A tyrosine, set with a methionine between two cysteines, is the most distinctive residue of this site on a thioredoxin-like fold domain-containing protein from Alphaproteobacteria. All structures and effects on binding here are computed rather than measured, so they are at best reasonable guesses.

The target sequence: MNELKLIAIITVMTVGGMSKAFADQMVFVHSPGCMYCQMWREEILPIYHKTAEGKRLPLREVNLDKGMPDDLKDLAYPSFTPTFIIVDSENHEVGRILGYNPEFFWGFVQKFIRKIDPKFES

The starting binder, a nanobody: QLQLVESGGGLVQAGGSLRLSCTASGSTDAMGWFRQGPGKEREFVAYIRVSDGSTYYADSVKGRFTISRDNAKNTLYLQMNSLKSEDTAVYYCAAAVLLPGGYEQVWGKGTRVTVSS

Folding the sequences together gives this model.
């Protein structure tokens, strides 16, 4: 029961107007003119889904120029891009990373994952 | 207040070359070029990371465009060779400054490049 519910929550890829949000997500808030968003796309995006962190937090891209999606409207509105928002299975914010610094990015991601998964190992 | 001034845009025949310049009024951590063609969204062209000089290019311009920077003059350059009609756009200089808690990014006013066939 509980594990099947977690799997179902994680795989809530729904038809129609429902969000493709999984249980826990990395929300990458970006804009077309954002230089540091482009740096992240060149440096991290190609390998993100292959990492333990990326598998644990499936990526969801949000273009801020088009506004925050309805299911994320209760989060504090990002004041700039890039902003990385880690949300849990109930769309509650676990934490956010402001901007992109390659020296610290993975450390921040790991810190926030351990708030929801204290035994996480990468 | 960080300001960027671009220059070097103009009309050029396909196959030709053009060099854009962008002078920053202060220190930056990264500088780059974006462009917006008629009826298109603004797109990334190239950037340079100031700390180590690393350069990155959009696939559409690799091998034809070269980004460089004169650190003493705080001036960014974009050398554009083998120009094509699809390179016609307003080219915007962008600069980013790392601050506590995030980044600031500023834009130039843009310089128009028109490539005639």
């Amino acid at each position: 029961m509980n594990e099947l519910k977690l799997i179902a929550i994680i795989t809530v890829m729904t038809v129609g107007g429902m969000s493709k949000a999984f249980a826990d997500q990395m929300v990458f808030v970006h804009s077309p003119g954002c230089m540091y968003c482009q740096m992240w796309r060149e440096e991290i995006l190609p390998i993100y889904h292959k990492t333990a962190e990326g598998k644990r937090l499936p990526l969801r891209e949000v273009n801020l120029d088009k506004g925050m999606p309805d299911d994320l409207k209760d989060l504090a509105y990002p004041s700039f891009t890039p902003t990385f928002i880690i949300v849990d299975s109930e769309n509650h914010e676990v934490g956010r990373i402001l901007g992109y610094n390659p020296e610290f990015f993975w450390g921040f991601v790991q810190k926030f994952i351990r708030k929801i998964d204290p035994k996480f190992e990468s | 207040q960080l300001q960027l001034v671009e220059s070097g845009g103009g009309l050029v025949q396909a196959g030709g070359s053009l060099r854009l310049s962008c002078t920053a009024s202060g220190s930056t951590d990264a500088m780059g070029w974006f462009r917006q063609g008629p009826g298109k969204e603004r797109e990334f062209v190239a950037y340079i990371r100031v700390s180590d000089g690393s350069t990155y290019y959009a696939d559409s311009v690799k091998g034809r465009f070269t980004i460089s920077r004169d650190n003493a003059k705080n001036t960014l350059y974009l050398q554009m060779n083998s120009l094509k009609s699809e390179d016609t756009a307003v080219y915007y200089c962008a600069a980013a400054v790392l601050l506590p808690g995030g980044y600031e990014q500023v834009w130039g006013k843009g310089t128009r490049v028109t490539v005639s066939s």

Numbering runs sequentially along each chain, not by an antibody scheme. Residues belong to the binder unless identified as the target's, and the baseline is the best design so far.

## Variant 1

What does Tyr47Ser/Gly101Asp do for a starting design that has no reliable placement on the target? Predicted affinity falls. The variant cannot be placed either, so contacts offer no explanation.

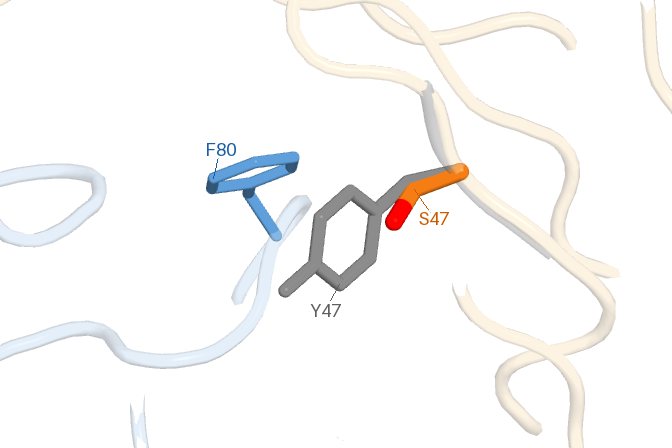
Tyr47Ser near target Phe80, with the old binder laid onto the new pose, the old side chain gray, the new orange and the target blue. Throughout, dashed lines are the polar contacts of just the one model drawn; the text counts only contacts that most of the models share.

## Variant 2

What if Tyr103Gln/Gln105Phe shifts an aromatic side chain along the third binding loop? This is predicted to weaken binding. How the chains meet remains uncertain.

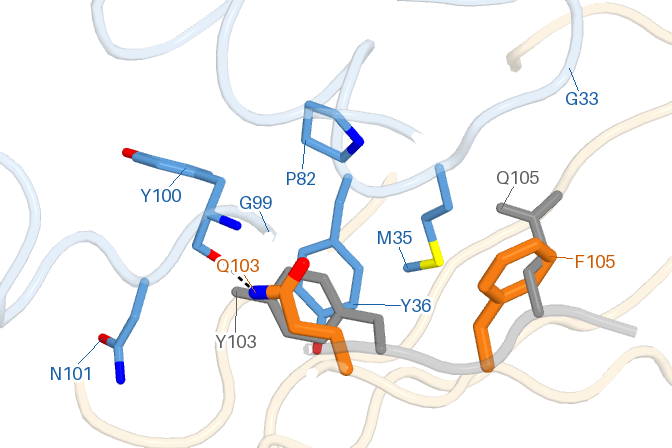
Tyr103Gln/Gln105Phe near target Met35, Tyr36 and Tyr100.

## Variant 3

How does Gly32Met/Tyr56Asn fare, adding bulk at one position and removing a ring at another? It is expected to be a weaker binder, with no dependable pose to interpret.

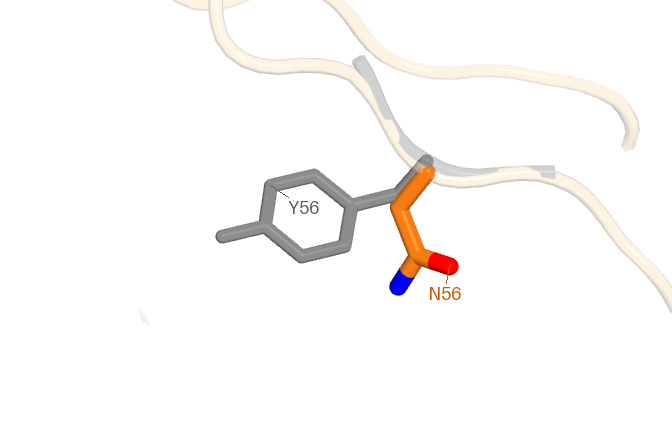
Tyr56Asn, with the old binder laid onto the new pose and no target residue close enough to draw.

## Variant 4

Do the branched hydrophobic side chains of Gly32Leu/Tyr47Val make a difference? They are predicted to impair binding. The placement is still unresolved, and the starting design remains the baseline.

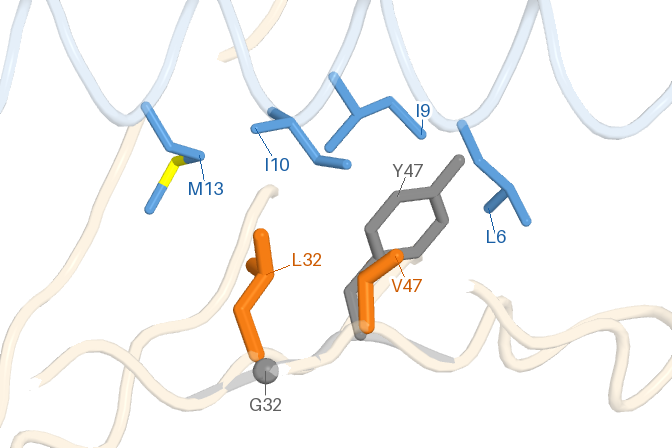
Gly32Leu/Tyr47Val near target Leu6, Ile9, Ile10 and Met13, with the old binder laid onto the new pose.

## Variant 5

What about Ala96Gly/Val97Arg, at the start of the third loop, where no contacts are established? Predicted affinity rises, and both substitutions enter the baseline. Gly96 grazes target Met35 and Tyr36, while Arg97 has no consistent partner. Losing a methyl group may give those target side chains room, though neither substitution is tested alone.

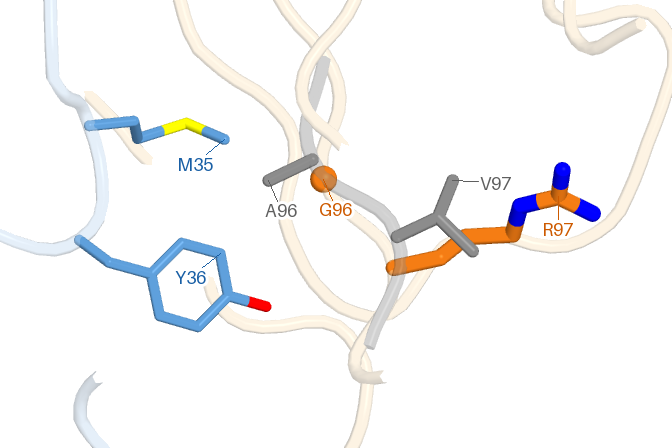
Ala96Gly/Val97Arg beside target Met35 and Tyr36.

## Variant 6

What follows from Ala30Val/Leu98Asn, where Ala30 rests against target Met35 and Tyr36, and Leu98 against target Tyr36 and Asn101? The pair is predicted to strengthen binding and is carried forward.

Val30 keeps alanine's partners and also reaches target Met39. Asn98 hydrogen-bonds to target Tyr36, while Tyr47 leaves target Gln38. Fuller coverage of the hydrophobic methionines, the new polar contact or both could be responsible.

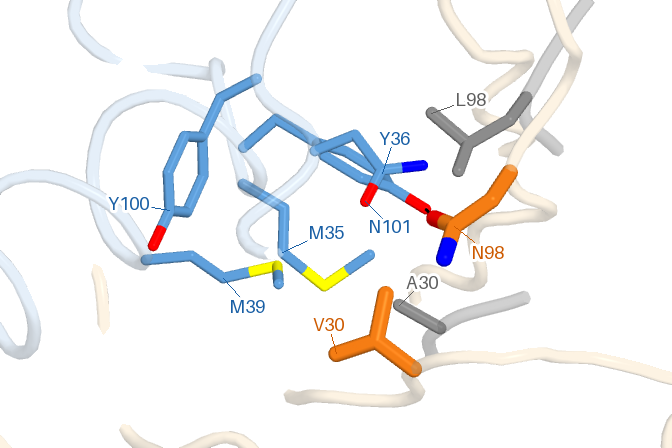
Ala30Val/Leu98Asn among target Met35, Tyr36, Met39 and Asn101.

## Variant 7

Ala95 just brushes target Met35 and Asn98 hydrogen-bonds to target Tyr36, so what does Ala95Leu/Asn98Leu do? It is predicted to be deleterious. Leu95 makes no lasting contact, and Leu98 merely leans on the tyrosine. Leucine's side chain cannot hydrogen-bond, which may explain part of the loss.

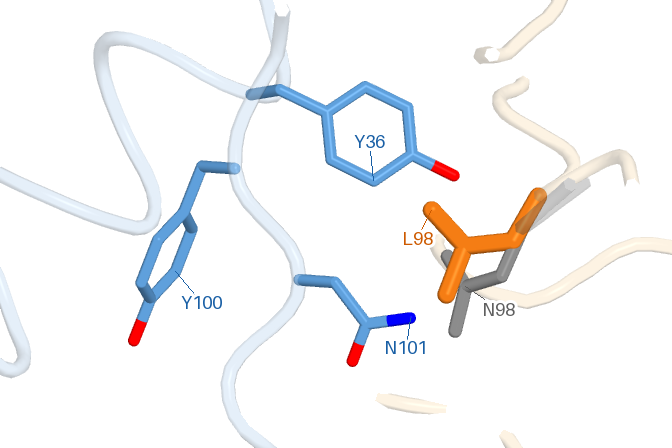
Asn98Leu near target Tyr36, Tyr100 and Asn101.

## Variant 8

How does Tyr56Phe/Glu104Ser fare, with Tyr56 lying against target Glu42 and Glu104 skimming target Tyr36? It is predicted to improve binding and becomes the baseline.

Phe56 meets both target Glu42 and Glu43, while Ser104 stays peripheral. The ring may sit better along the glutamates' carbon chains without its hydroxyl, or shedding a negative charge may suit this acidic site.

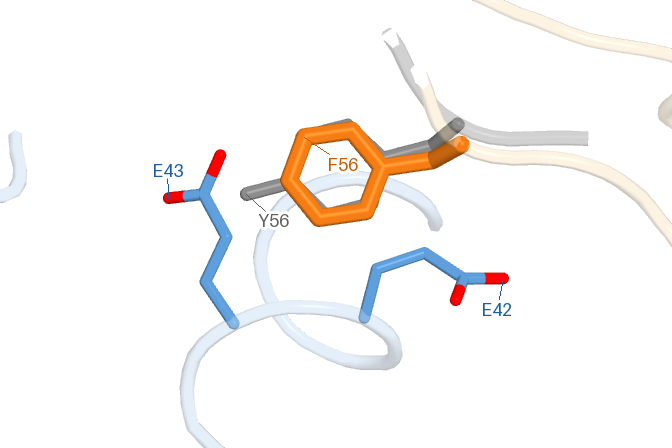
Tyr56Phe beside target Glu42 and Glu43.

## Variant 9

What happens with Gly96Val/Asn98Leu, given that Gly96 grazes target Tyr36 and Asn98 hydrogen-bonds to it through both backbone and side chain? Predicted affinity falls sharply.

Val96 presses on target Met35 and Tyr36, Leu98 on that tyrosine, and Tyr47 on that methionine. However, Asn98's hydrogen bonds disappear, as does one from the Arg97 backbone to target Tyr36. The added packing apparently cannot replace them.

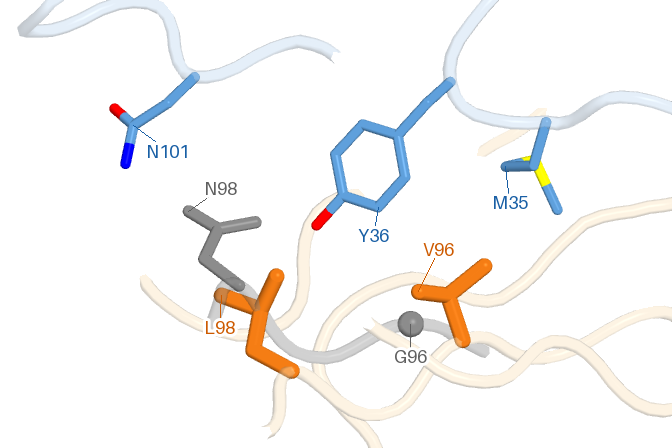
Gly96Val/Asn98Leu near target Met35, Tyr36 and Asn101.

## Variant 10

Arg49 forms a salt bridge with target Glu43, and Ser104 hardly reaches target Tyr36. What does Arg49Asn/Ser104Val change? The variant is expected to be a much weaker binder. Asn49 still hydrogen-bonds to the glutamate, and Val104 has no regular partner. A neutral amide is probably a poor replacement for a complementary charge.

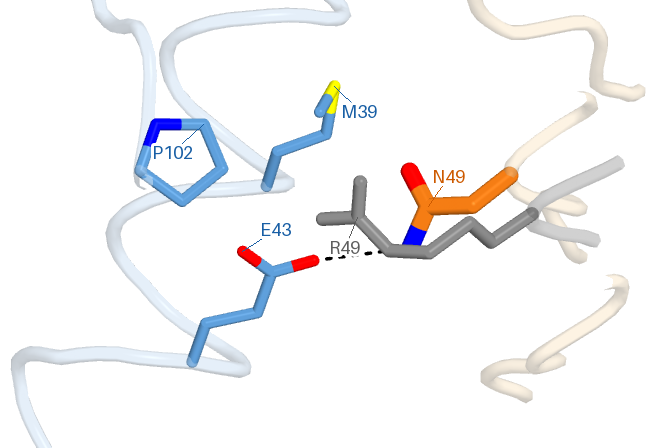
Arg49Asn near target Met39, Glu43 and Pro102.

## Variant 11

What do the rings of Arg97Trp/Gln105Tyr bring, where Arg97's backbone hydrogen-bonds to target Tyr36 and Gln105 to the backbone of target Met35? They are predicted to impair binding severely. Trp97 preserves its backbone bond, but Tyr105 trades glutamine's bond for packing against target Tyr36. That makes position 105 the likelier cause, although tryptophan's bulk may contribute.

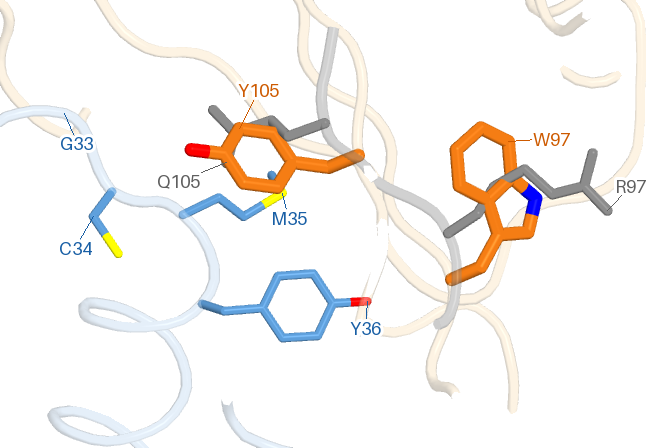
Arg97Trp/Gln105Tyr beside target Gly33, Cys34, Met35 and Tyr36.

## Variant 12

What if Phe56Tyr/Gly96Ala restores two starting residues, one against target Glu42 and Glu43, the other at the edge of target Tyr36? This is predicted to weaken binding.

Tyr56 keeps both partners, Ala96 contacts target Met35 and Tyr36, and Tyr47 regains target Gln38. Meanwhile, Arg97 loses its backbone bond to target Tyr36, and Tyr103 comes away from target Gly99. As with valine, a side chain at 96 may nudge the loop out of place.

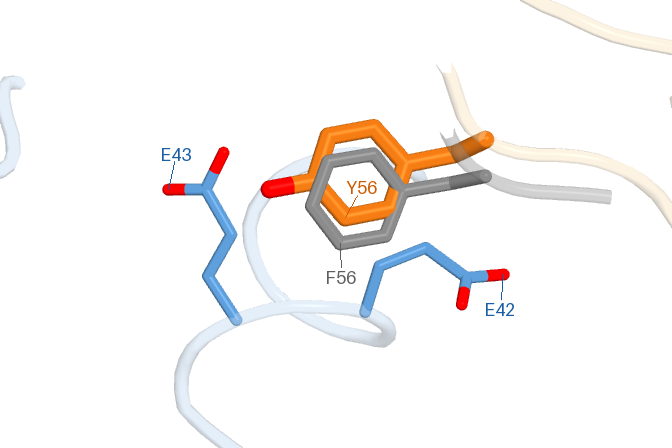
Phe56Tyr beside target Glu42 and Glu43.

## Variant 13

How does Arg97Thr/Asn98Leu fare, replacing two residues that hydrogen-bond to target Tyr36? Predicted affinity falls. Thr97 retains the backbone bond, whereas Leu98 offers only packing against target Tyr36 and Asn101. This again suggests a preference for asparagine at 98, without isolating it.

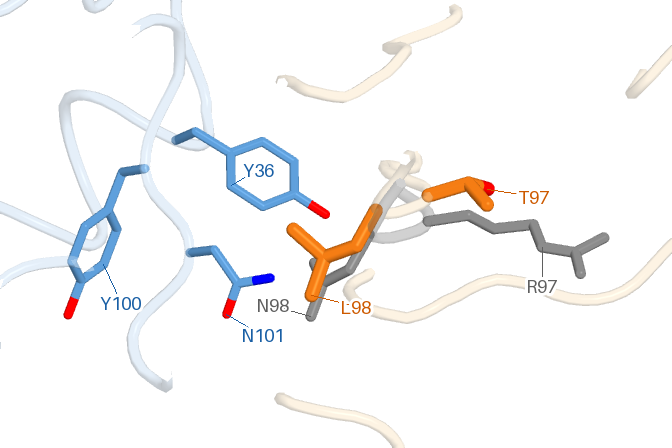
Arg97Thr/Asn98Leu near target Tyr36, Tyr100 and Asn101.

## Variant 14

With Arg49 paired to target Glu43 and Gly102 lightly touching target Leu98, what does Arg49His/Gly102Gln do? It is predicted to be strongly deleterious, and no reliable pose remains. Histidine is shorter and mostly uncharged, so it probably cannot maintain the salt bridge. Replacing the loop glycine could also matter.

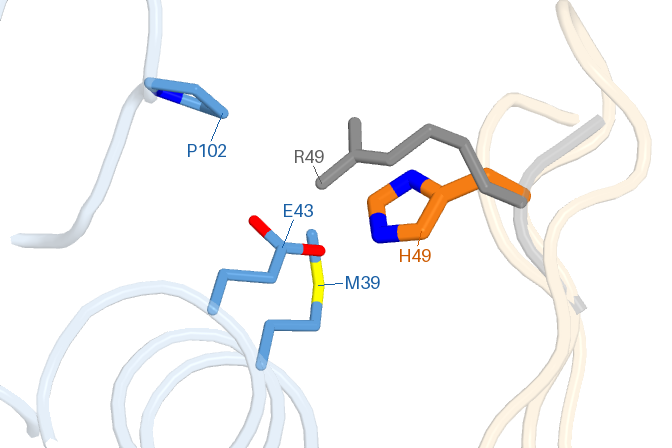
Arg49His near target Met39, Glu43 and Pro102, with the variant laid onto the earlier pose.

## Variant 15

Tyr47 lies against target Met39 and Glu42 and hydrogen-bonds to target Glu43, Arg49's salt-bridge partner. What comes of Tyr47Ala/Arg49Lys? It is expected to be a weaker binder.

Lys49 keeps the salt bridge and, like Phe56, picks up target Met39, while Asn98 gains packing against target Tyr36. Ala47 only grazes target Met35. Since the charge survives, the missing aromatic ring is the more plausible cause.

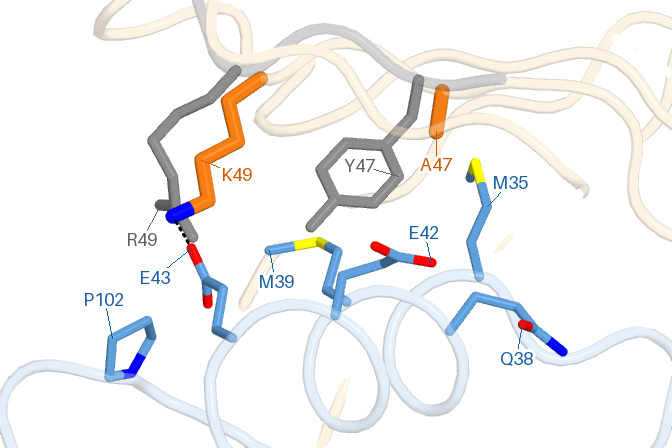
Tyr47Ala/Arg49Lys among target Met35, Met39, Glu42 and Glu43.

## Variant 16

What about Tyr47Asn/Ser104Thr, which replaces the same tyrosine along with the serine bordering target Tyr36? Predicted affinity falls steeply, and the binder can no longer be placed with confidence. Asparagine can hydrogen-bond, but presumably lacks the reach and broad surface that tyrosine offers the target helix.

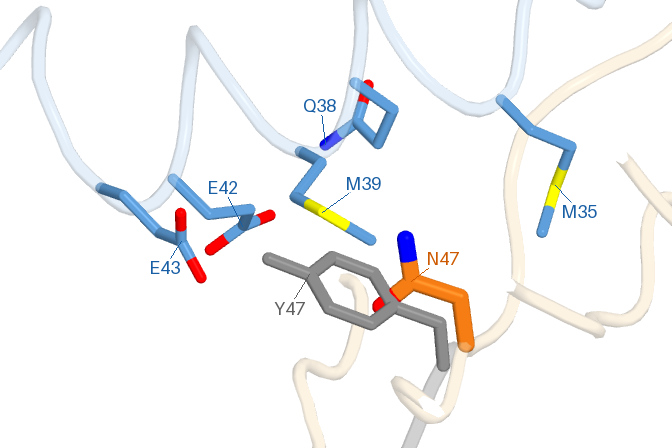
Tyr47Asn near target Met39, Glu42 and Glu43.

## Variant 17

Asp52 has no persistent contact, and Arg97 hydrogen-bonds to target Tyr36 through its backbone. How does Asp52Ser/Arg97Leu fare? It is predicted to be beneficial, and both substitutions are kept.

Ser52 remains without a partner, and Leu97 only brushes the tyrosine. Elsewhere, Asp29 gains a hydrogen bond to target Tyr36, Tyr47 reaches target Met35, and Arg49 settles against target Met39. Asn98 loses a hydrogen bond to target Tyr36, and Tyr103 its packing and hydrogen bond with target Thr81. The gain may be indirect, arising from a closer fit around the methionines.

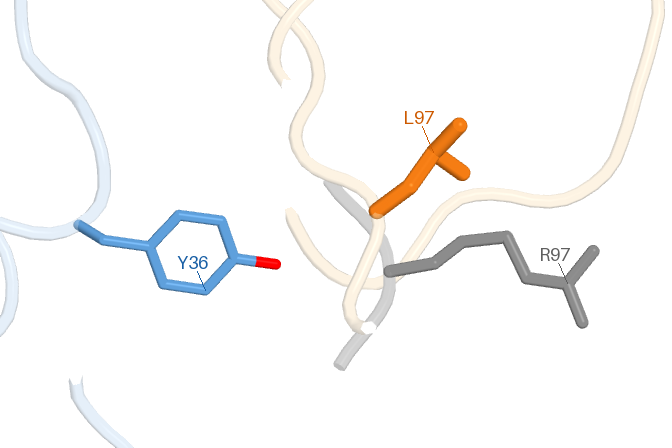
Arg97Leu beside target Tyr36.

## Variant 18

What does Arg49Val/Phe56Tyr do, now that Arg49 engages target Met39 and Glu43, and Phe56 covers target Glu42 and Glu43? It is predicted to weaken binding greatly, leaving the pose uncertain. Tyr56 is compatible with a defined pose in earlier variants, so losing arginine's charge and reach is the likelier explanation.

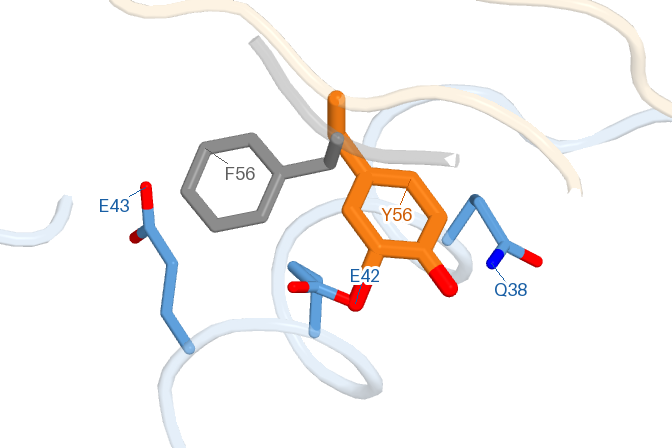
Phe56Tyr near target Gln38, Glu42 and Glu43.

## Variant 19

What happens when Gly32Met/Arg49Ala enlarges a glycine that skims target Met35 and shortens that same arginine? The variant is expected to be a far weaker binder, with no trustworthy placement. Alanine cannot form the salt bridge, and methionine might crowd the interface, but their effects cannot be separated.

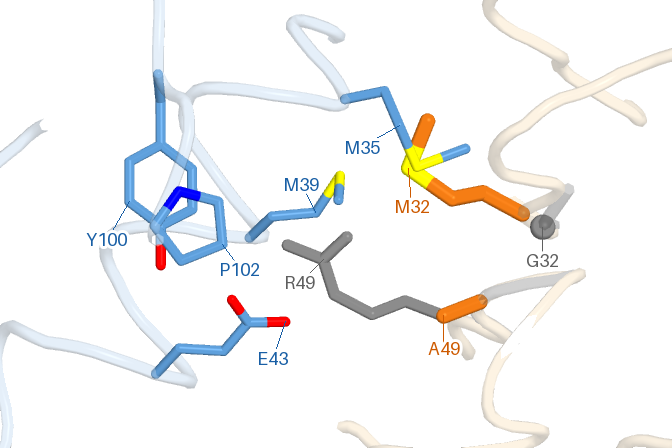
Gly32Met/Arg49Ala near target Met35, Met39 and Glu43, with the variant laid onto the earlier pose.

## What does this target want from a binder?

The best design is variant 17, which carries Ala30Val/Asp52Ser/Tyr56Phe/Ala96Gly/Val97Leu/Leu98Asn/Glu104Ser relative to the start. It is expected to be a much stronger binder than the starting nanobody, and its interface is modelled with moderate confidence.

Its sequence: QLQLVESGGGLVQAGGSLRLSCTASGSTDVMGWFRQGPGKEREFVAYIRVSSGSTFYADSVKGRFTISRDNAKNTLYLQMNSLKSEDTAVYYCAAGLNLPGGYSQVWGKGTRVTVSS

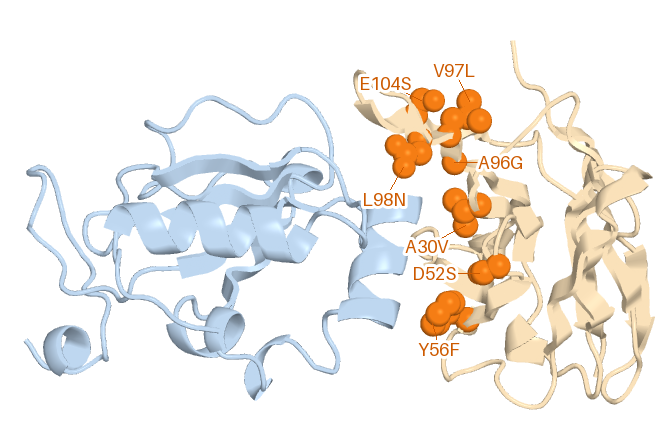
The final complex, with the target pale blue, the binder pale orange and the side chains that differ from the start as orange spheres.

The predictions favor hydrophobic cover for target Met35, Tyr36 and Met39, shared among Val30, Phe34 and Tyr47. Around target Glu42 and Glu43, they favor aromatic rings at 47 and 56, supported by Phe44, and a long, positively charged side chain at 49.

Hydrogen bonds complete the modelled interface: Asp29 to target Tyr36, Tyr103 to the backbone of target Tyr100 and Asn101, and Gln105 to the backbone of target Gly33 and Met35. Glycine is preferred at 96 and asparagine over leucine at 98, although neither is a main contact in the final design.

Because substitutions come in pairs, these individual preferences remain inferences. The predictions argue against shrinking Tyr47, adding bulk at 32 or 96, and exchanging Gln105 for a ring. Above all, they favor keeping the positive charge opposite target Glu43.